# Side-chain swaps in a nanobody modelled against 7-cyano-7-deazaguanine reductase

A cysteine, followed directly by a proline, is the most distinctive residue of the site examined here on a bacterial NADPH-dependent 7-cyano-7-deazaguanine reductase. The binder was a 125-residue nanobody. All structures and binding effects below were computed and should not be taken as experimental results.

Target sequence: MAALTPSKTIESFPNPHPDNTYTIQFSTQEFTTLCPLTGQPDFASIHVEYCPGEKCLESKSIKQFLWSFRDEGNFHEDVTNLILNEMVRACQPKWMVVTGHFNARGGIDFIIKARHDAK

Starting nanobody: QVQLQESGGGLVQAGGSLRLSCAASGHTDSIYRMGWFRQAPGKEREFVGAIKWSDGSTSYADSVKDRFTISRDNAKNTVYLEMNNLKPEDTAVYYCAALARIPRYARYRTYLMYWGQGTQVTVSS

Residues are numbered sequentially along each chain, not by an antibody scheme. Each step was made on, and compared with, the best design so far.

## Step 1: Ile102Asn

Once Ile102Asn was made in CDR3, the predicted interaction with the target was greatly strengthened. The starting nanobody had no reliable docked position, whereas the variant could be placed, with Asn102 just grazing the target's Glu72. So light a contact does not explain the gain, although a polar amide may suit this acidic neighbour better than a hydrocarbon. The swap was kept.

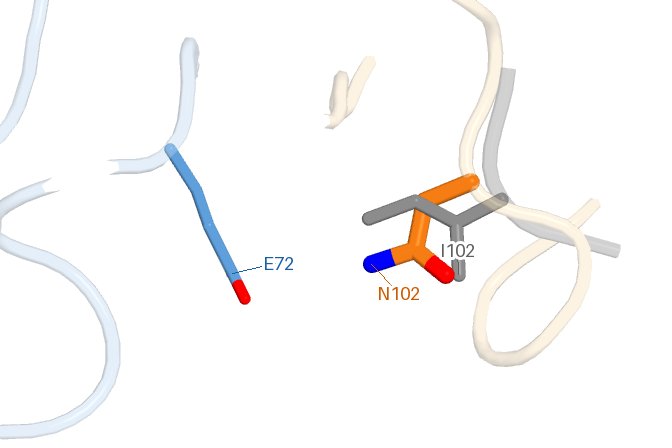
Ile102Asn beside the target's Glu72, with the old side chain in gray, the new one in orange and target residues in blue. Here and below, any dashes link polar atoms that lie close in one sampled model; the description keeps to bonds found in a majority of the models.

## Step 2: Arg104Tyr

With Arg104Tyr in place, predicted binding fell. Arg104, in CDR3, had lain against the target's Lys8, while tyrosine found no lasting partner. Despite the like charges, the flexible arginine may have fitted alongside the lysine in a way that a rigid ring could not. Arginine was retained.

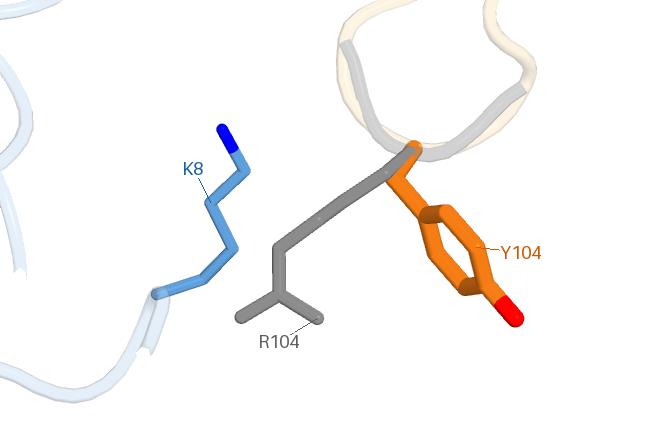
Arg104Tyr with the target's Lys8.

## Step 3: Thr110Ser and Tyr111Phe

Once Thr110Ser and Tyr111Phe were in CDR3, computed affinity was higher. Thr110 had rested on the target's Asn74, and the smaller serine hydrogen-bonded to it. Phe111, like the tyrosine, packed against the target's Pro36, Gly73 and Phe75 and shared a backbone hydrogen bond with Gly73, so these contacts did not need the ring hydroxyl.

Elsewhere, the binder's Tyr105 gained contact with Phe69, while its Tyr32 left Pro36 and its Arg33 lost a hydrogen bond to the Leu37 backbone. The new bond to Asn74 may have helped, but neither swap could be credited alone. Both were carried forward.

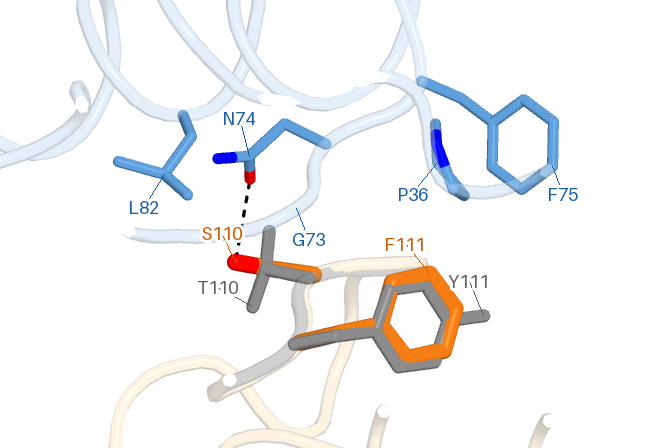
Thr110Ser and Tyr111Phe with the target's Pro36, Gly73, Asn74, Phe75 and Leu82.

## Step 4: Ser59Lys and Leu112Ala

In this model, Ser59Lys with Leu112Ala appeared to leave the nanobody worse at binding the target. In CDR2, Ser59 had only brushed the target's Leu37, and the longer lysine reached Thr38. In CDR3, shortening Leu112 removed its packing against Glu72. The binder's Tyr32 also came away from Phe75. Lost packing may have outweighed the new contact, but either swap could have been responsible, and both were dropped.

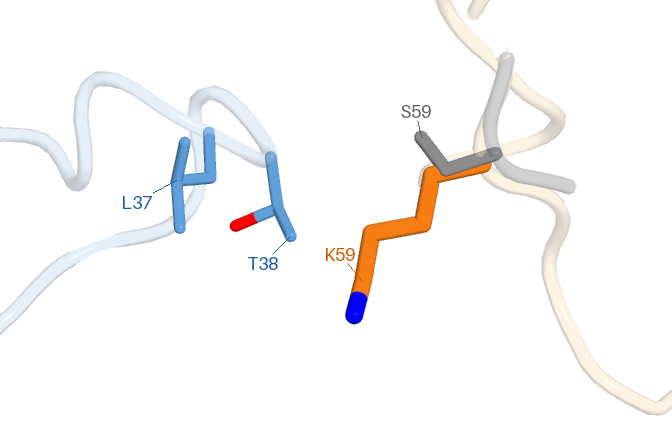
Ser59Lys with the target's Leu37 and Thr38.

## Step 5: Arg33Asn

Once Arg33Asn was made in CDR1, the modelled interaction was strengthened. Arginine had hydrogen-bonded to the backbone of the target's Pro36 and leaned on Leu37. Asparagine kept both contacts and also bonded to the Leu37 backbone. In addition, the binder's Tyr32 returned to Pro36 and its Met113 met Gly39. A short, neutral amide probably matched the exposed backbone of this loop better and let its neighbours approach. This became the best design so far.

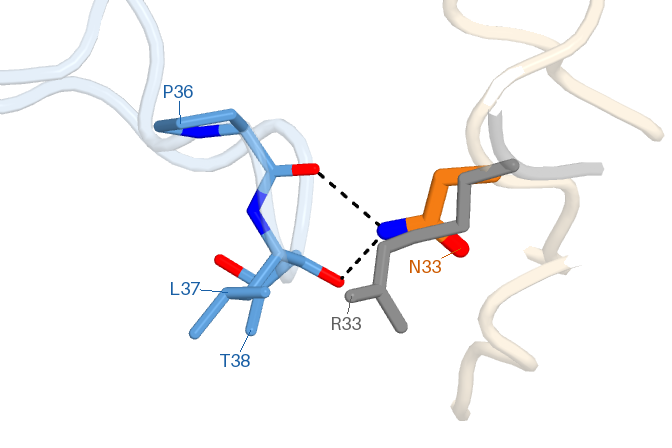
Arg33Asn with the target's Pro36, Leu37 and Thr38.

## Step 6: Arg109His

With Arg109His in place, predicted binding fell sharply. Arg109, in CDR3, had formed salt bridges with Glu77 and Asp78 on a target helix, packed against Phe75 and Asp78, and hydrogen-bonded to both through its backbone. Histidine kept the packing and bonded to Asp78, but lost the salt bridges and the backbone pairing with Phe75. The binder's Tyr32 and Tyr108 also left Phe75 and Asn81, respectively. Histidine, shorter and mostly uncharged, was presumably a poor partner for the acidic pair, and it was discarded.

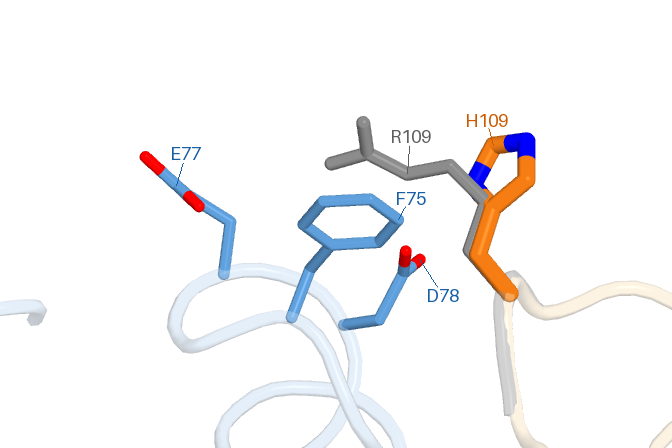
Arg109His with the target's Phe75, Glu77 and Asp78.

## Step 7: Tyr105Trp and Ser110Gly

Once Tyr105Trp and Ser110Gly were in CDR3, expected affinity was much lower. Tyr105 had nestled among the target's Lys8, Phe69, Leu82 and Glu86, whereas tryptophan held no stable contact. Glycine, lacking a hydroxyl, lost the bond to Asn74 and only skimmed that residue and Gly73.

The surrounding contacts rearranged. The binder's Arg107 gained a salt bridge to Glu86 and packing on Arg89, Tyr108 exchanged Asp78 and Asn81 for Lys8, and Arg104 lost Lys8. The larger ring, the more flexible glycine or both may have displaced the loop. Neither was kept.

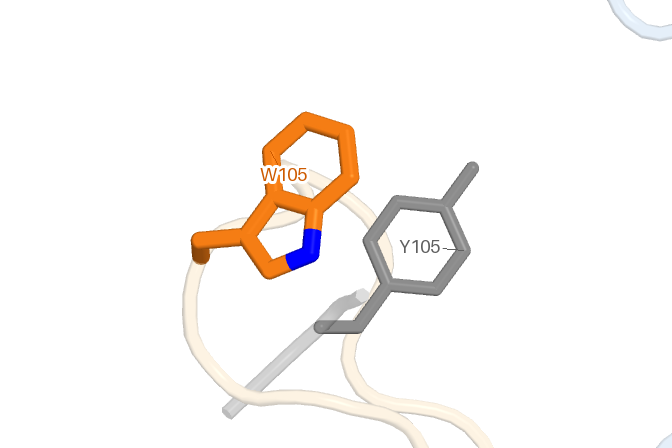
Tyr105Trp, with the old binder laid onto the new pose and no target residue near enough to be drawn.

## Step 8: Lys52Ile

In this model, Lys52Ile appeared to leave the nanobody no better or worse at binding. Lys52, in CDR2, had no consistent partner, and isoleucine packed against the target's Leu37. This hydrophobic pairing was chemically reasonable but seemed to add little, so the best design so far stood.

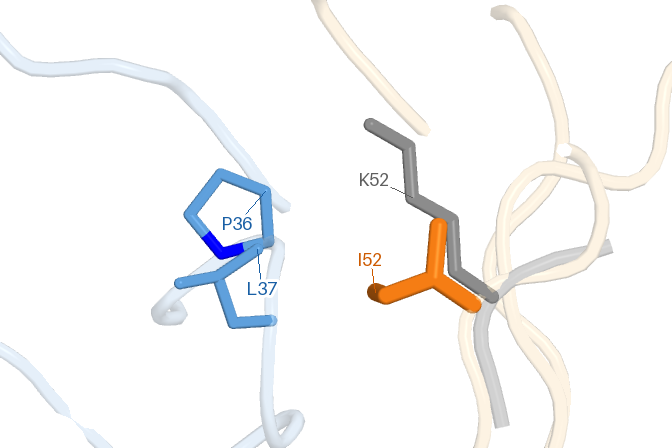
Lys52Ile with the target's Pro36 and Leu37.

## Step 9: Lys52Ile and Arg107Glu

Once Lys52Ile and Arg107Glu were made together, the predicted interaction remained about that of the best design so far. Ile52 again met the target's Leu37. In CDR3, Arg107 had only grazed Asn85, and glutamate made no persistent contact. Since Lys52Ile alone had been neutral, the charge reversal at 107 probably mattered little, as expected at the edge of an interface. Neither swap was adopted.

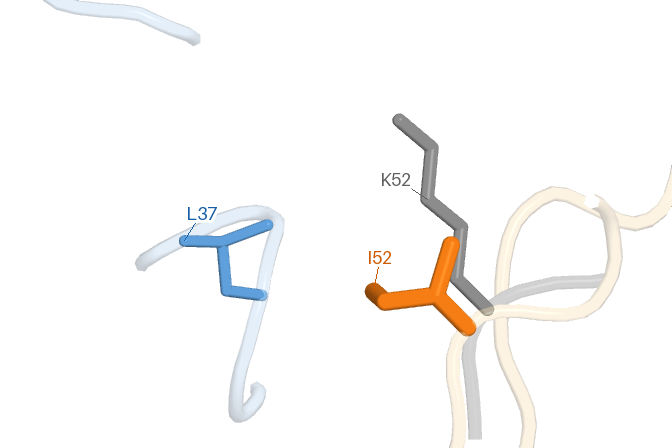
Lys52Ile with the target's Leu37.

## Step 10: Ser110Glu

With Ser110Glu in CDR3, computed binding fell. Glutamate gave up the hydrogen bond to the target's Asn74 and lay against Leu82 instead. Next door, the binder's Arg109 lost its backbone pairing with Phe75 and its salt bridge to Glu77. A longer, negatively charged side chain near an acidic helix may have pushed this segment out of position. Serine stayed.

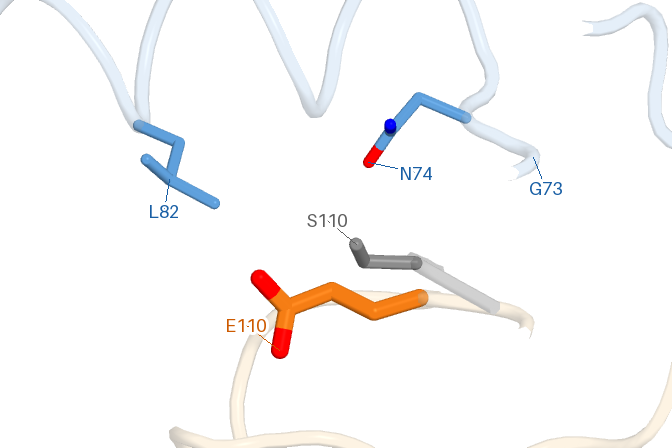
Ser110Glu with the target's Gly73, Asn74 and Leu82.

## Step 11: Leu112Lys

Once Leu112Lys was in CDR3, predicted affinity was essentially unchanged. Leucine had packed against the target's Glu72, while lysine made only glancing contact and no salt bridge, despite the opposite charges. Close packing here therefore seemed dispensable, at least with a long side chain present, which left the cause of the decline in step 4 open. Leucine was retained.

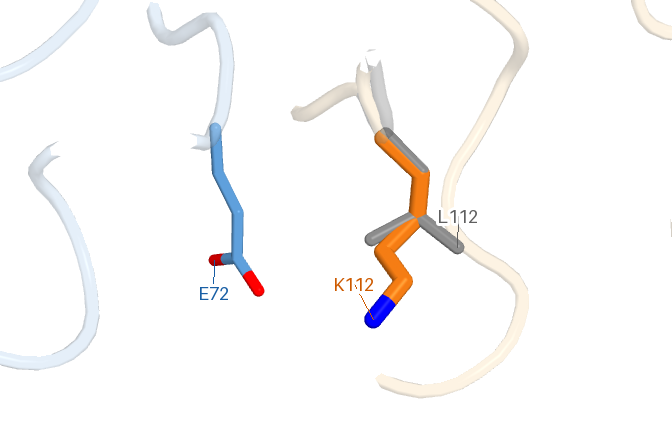
Leu112Lys with the target's Glu72.

## Step 12: Arg109Phe

In this model, Arg109Phe appeared to leave the nanobody far worse at binding. The ring still packed against the target's Phe75 and Asp78, and the backbone still bonded to Asp78. However, the salt bridges and the backbone pairing with Phe75 disappeared, and the binder's Tyr108 left Asn81. As with histidine, packing apparently could not replace a long, positively charged side chain in this CDR3 position. The swap was dropped.

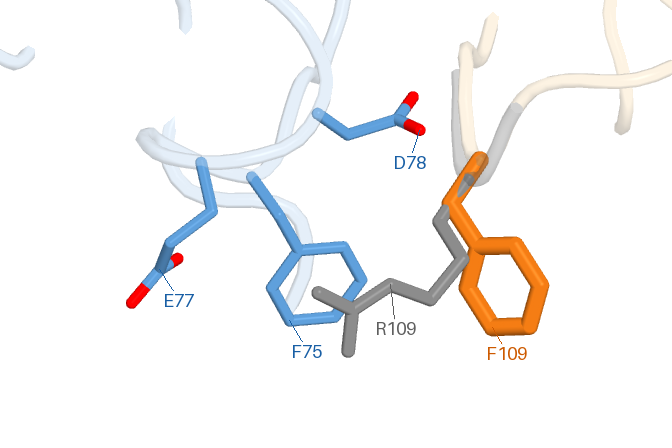
Arg109Phe with the target's Phe75, Glu77 and Asp78.

## Step 13: Tyr32Leu and Met113Leu

Once Tyr32Leu and Met113Leu were made, the modelled interaction was severely undermined. In CDR1, Tyr32 had covered the target's Pro36 and Phe75, and leucine held neither. In CDR3, Leu113 kept methionine's contact with Leu34 but lost Gly39. The binder's Asn33 and Arg109 also lost their hydrogen bonds to the backbones of Leu37 and Phe75, respectively. Leucine may have lacked the flat face of the ring or the reach of methionine, but the two effects were not separated. Both swaps were discarded.

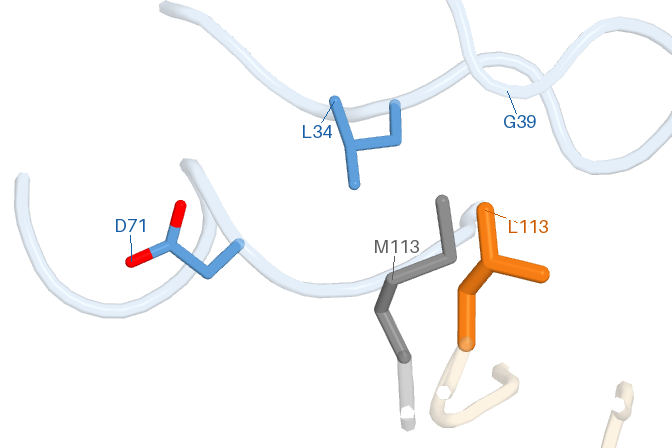
Met113Leu with the target's Leu34, Gly39 and Asp71.

## Step 14: Leu99Ile

With Leu99Ile in place, predicted binding fell steeply. Leu99, near the start of CDR3, had packed against the target's Pro36, which isoleucine scarcely reached, and the binder's Met113 lost Gly39. The two isomers are similarly hydrophobic, so shape was the likely cause: isoleucine branches closer to the backbone. Leucine stayed.

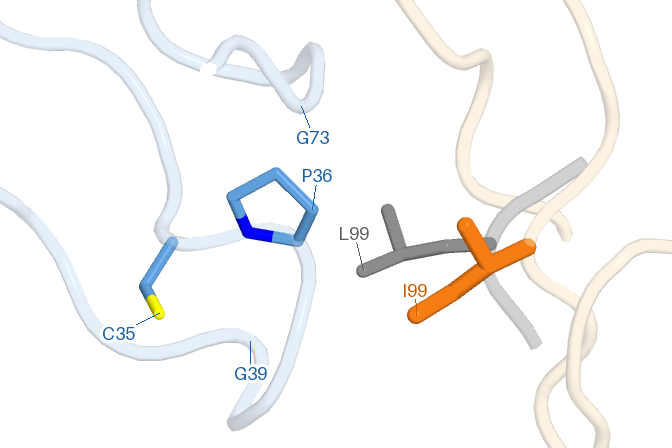
Leu99Ile with the target's Cys35, Pro36, Gly39 and Gly73.

## Step 15: Leu99Tyr

Once Leu99Tyr was in the sequence, expected affinity was much lower. Tyrosine traded leucine's firm contact with the target's Pro36 for light touches from Pro36 to Gly39. The binder's Phe37 gained contact with Thr38, and its Ser110 bonded to the Gly73 backbone. However, Tyr32 lost Pro36 and Phe75, and Asn33 lost its bond to the Pro36 backbone. Together with the isoleucine result, this suggested a space closely fitted to leucine. The swap was not kept.

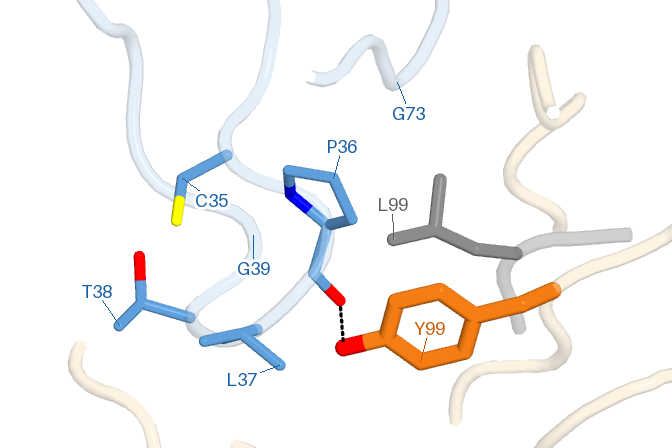
Leu99Tyr with the target's Cys35, Pro36, Leu37, Thr38, Gly39 and Gly73.

## Step 16: Arg109Thr and Phe111Trp

In this model, Arg109Thr with Phe111Trp appeared to leave the nanobody much worse at binding. The complex could no longer be placed reliably, so no new contacts could be assigned to these CDR3 residues. Threonine could not supply arginine's salt bridges to the target's Glu77 and Asp78, and tryptophan may have crowded the space by Pro36, Gly73 and Phe75. Losing Arg109 had already been costly alone, so the tryptophan's share was unknown. Both swaps were dropped.

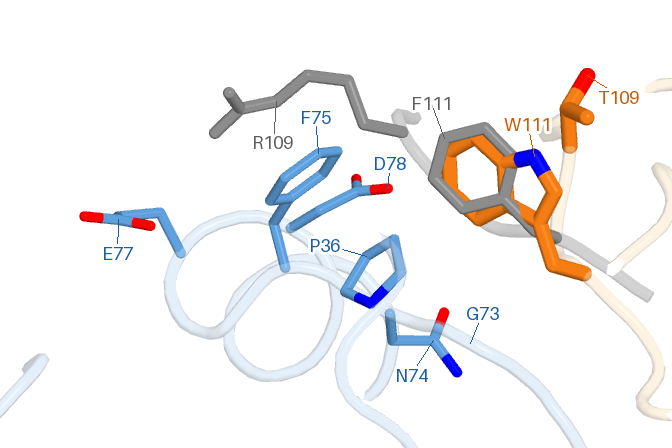
Arg109Thr and Phe111Trp with the target's Pro36, Gly73, Asn74, Phe75, Glu77 and Asp78.

## Step 17: Ser110Val

Once Ser110Val was made in CDR3, the predicted interaction was weakened. Valine packed against the target's Asn74 and Leu82 but had no hydroxyl for serine's hydrogen bond, and the binder's Tyr32 left Pro36. Threonine, glycine and glutamate had also lacked the bond to Asn74, which suggested that it was worth more than added packing. Serine was retained.

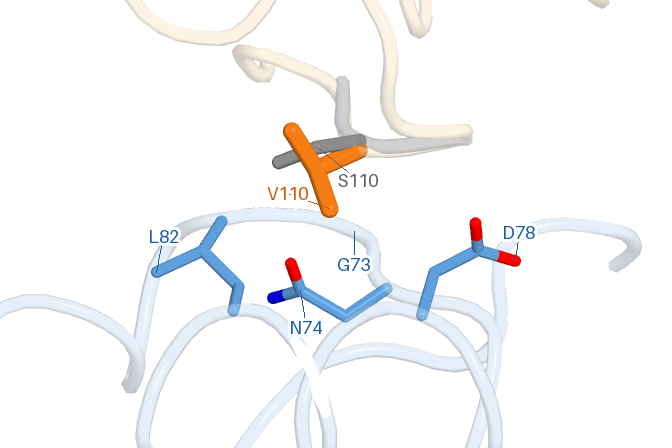
Ser110Val with the target's Gly73, Asn74, Asp78 and Leu82.

## The resulting design

The best design overall came from step 5 and carried Arg33Asn, Ile102Asn, Thr110Ser and Tyr111Phe. It was predicted to bind far better than the starting nanobody, and its interface was modelled with confidence.

Final nanobody: QVQLQESGGGLVQAGGSLRLSCAASGHTDSIYNMGWFRQAPGKEREFVGAIKWSDGSTSYADSVKDRFTISRDNAKNTVYLEMNNLKPEDTAVYYCAALARNPRYARYRSFLMYWGQGTQVTVSS

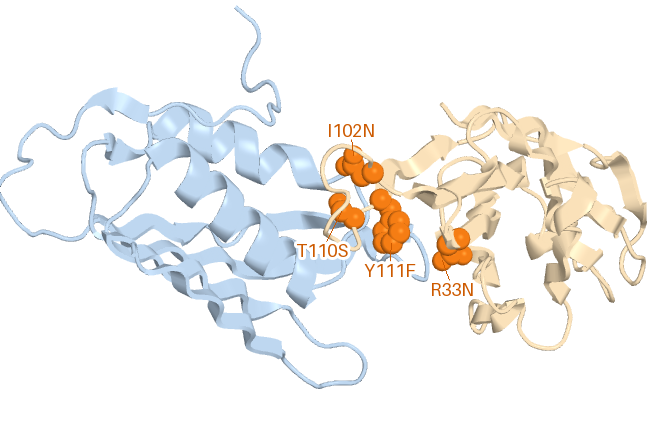
The whole final complex, with the target in pale blue, the binder in pale orange and the side chains that differ from the start as orange spheres.

## What this target wants from a binder

The predictions favored an interface led by CDR3, with a long cation at 109 facing the target's Glu77 and Asp78 and a small hydroxyl at 110 bonding to Asn74. Around the target's Pro36, they favored leucine at 99 and a short amide at 33 to bind the loop backbone. Aromatic rings at 32 and 111 spanned Pro36 and Phe75, and Met113 lay over Leu34 and Gly39, although these positions were only changed in pairs.

Arg104 against the target's Lys8 and asparagine at 102 were also preferred, the latter for reasons the contacts left unclear. The binder's Tyr105 and Tyr108 covered the helical face around Leu82, and its framework residues Phe37 and Phe47 met Thr38 to Gln40, but their individual contributions were not tested.

Positions 52, 107 and 112 tolerated isoleucine, glutamate and lysine, respectively, without predicted gain. The models argued against removing the charge at 109, reshaping Leu99, placing a bulkier side chain at 110 or putting tyrosine at 104. New contacts were no reason to accept a swap that disturbed the fit around the target's Pro36, Phe75 and acidic pair.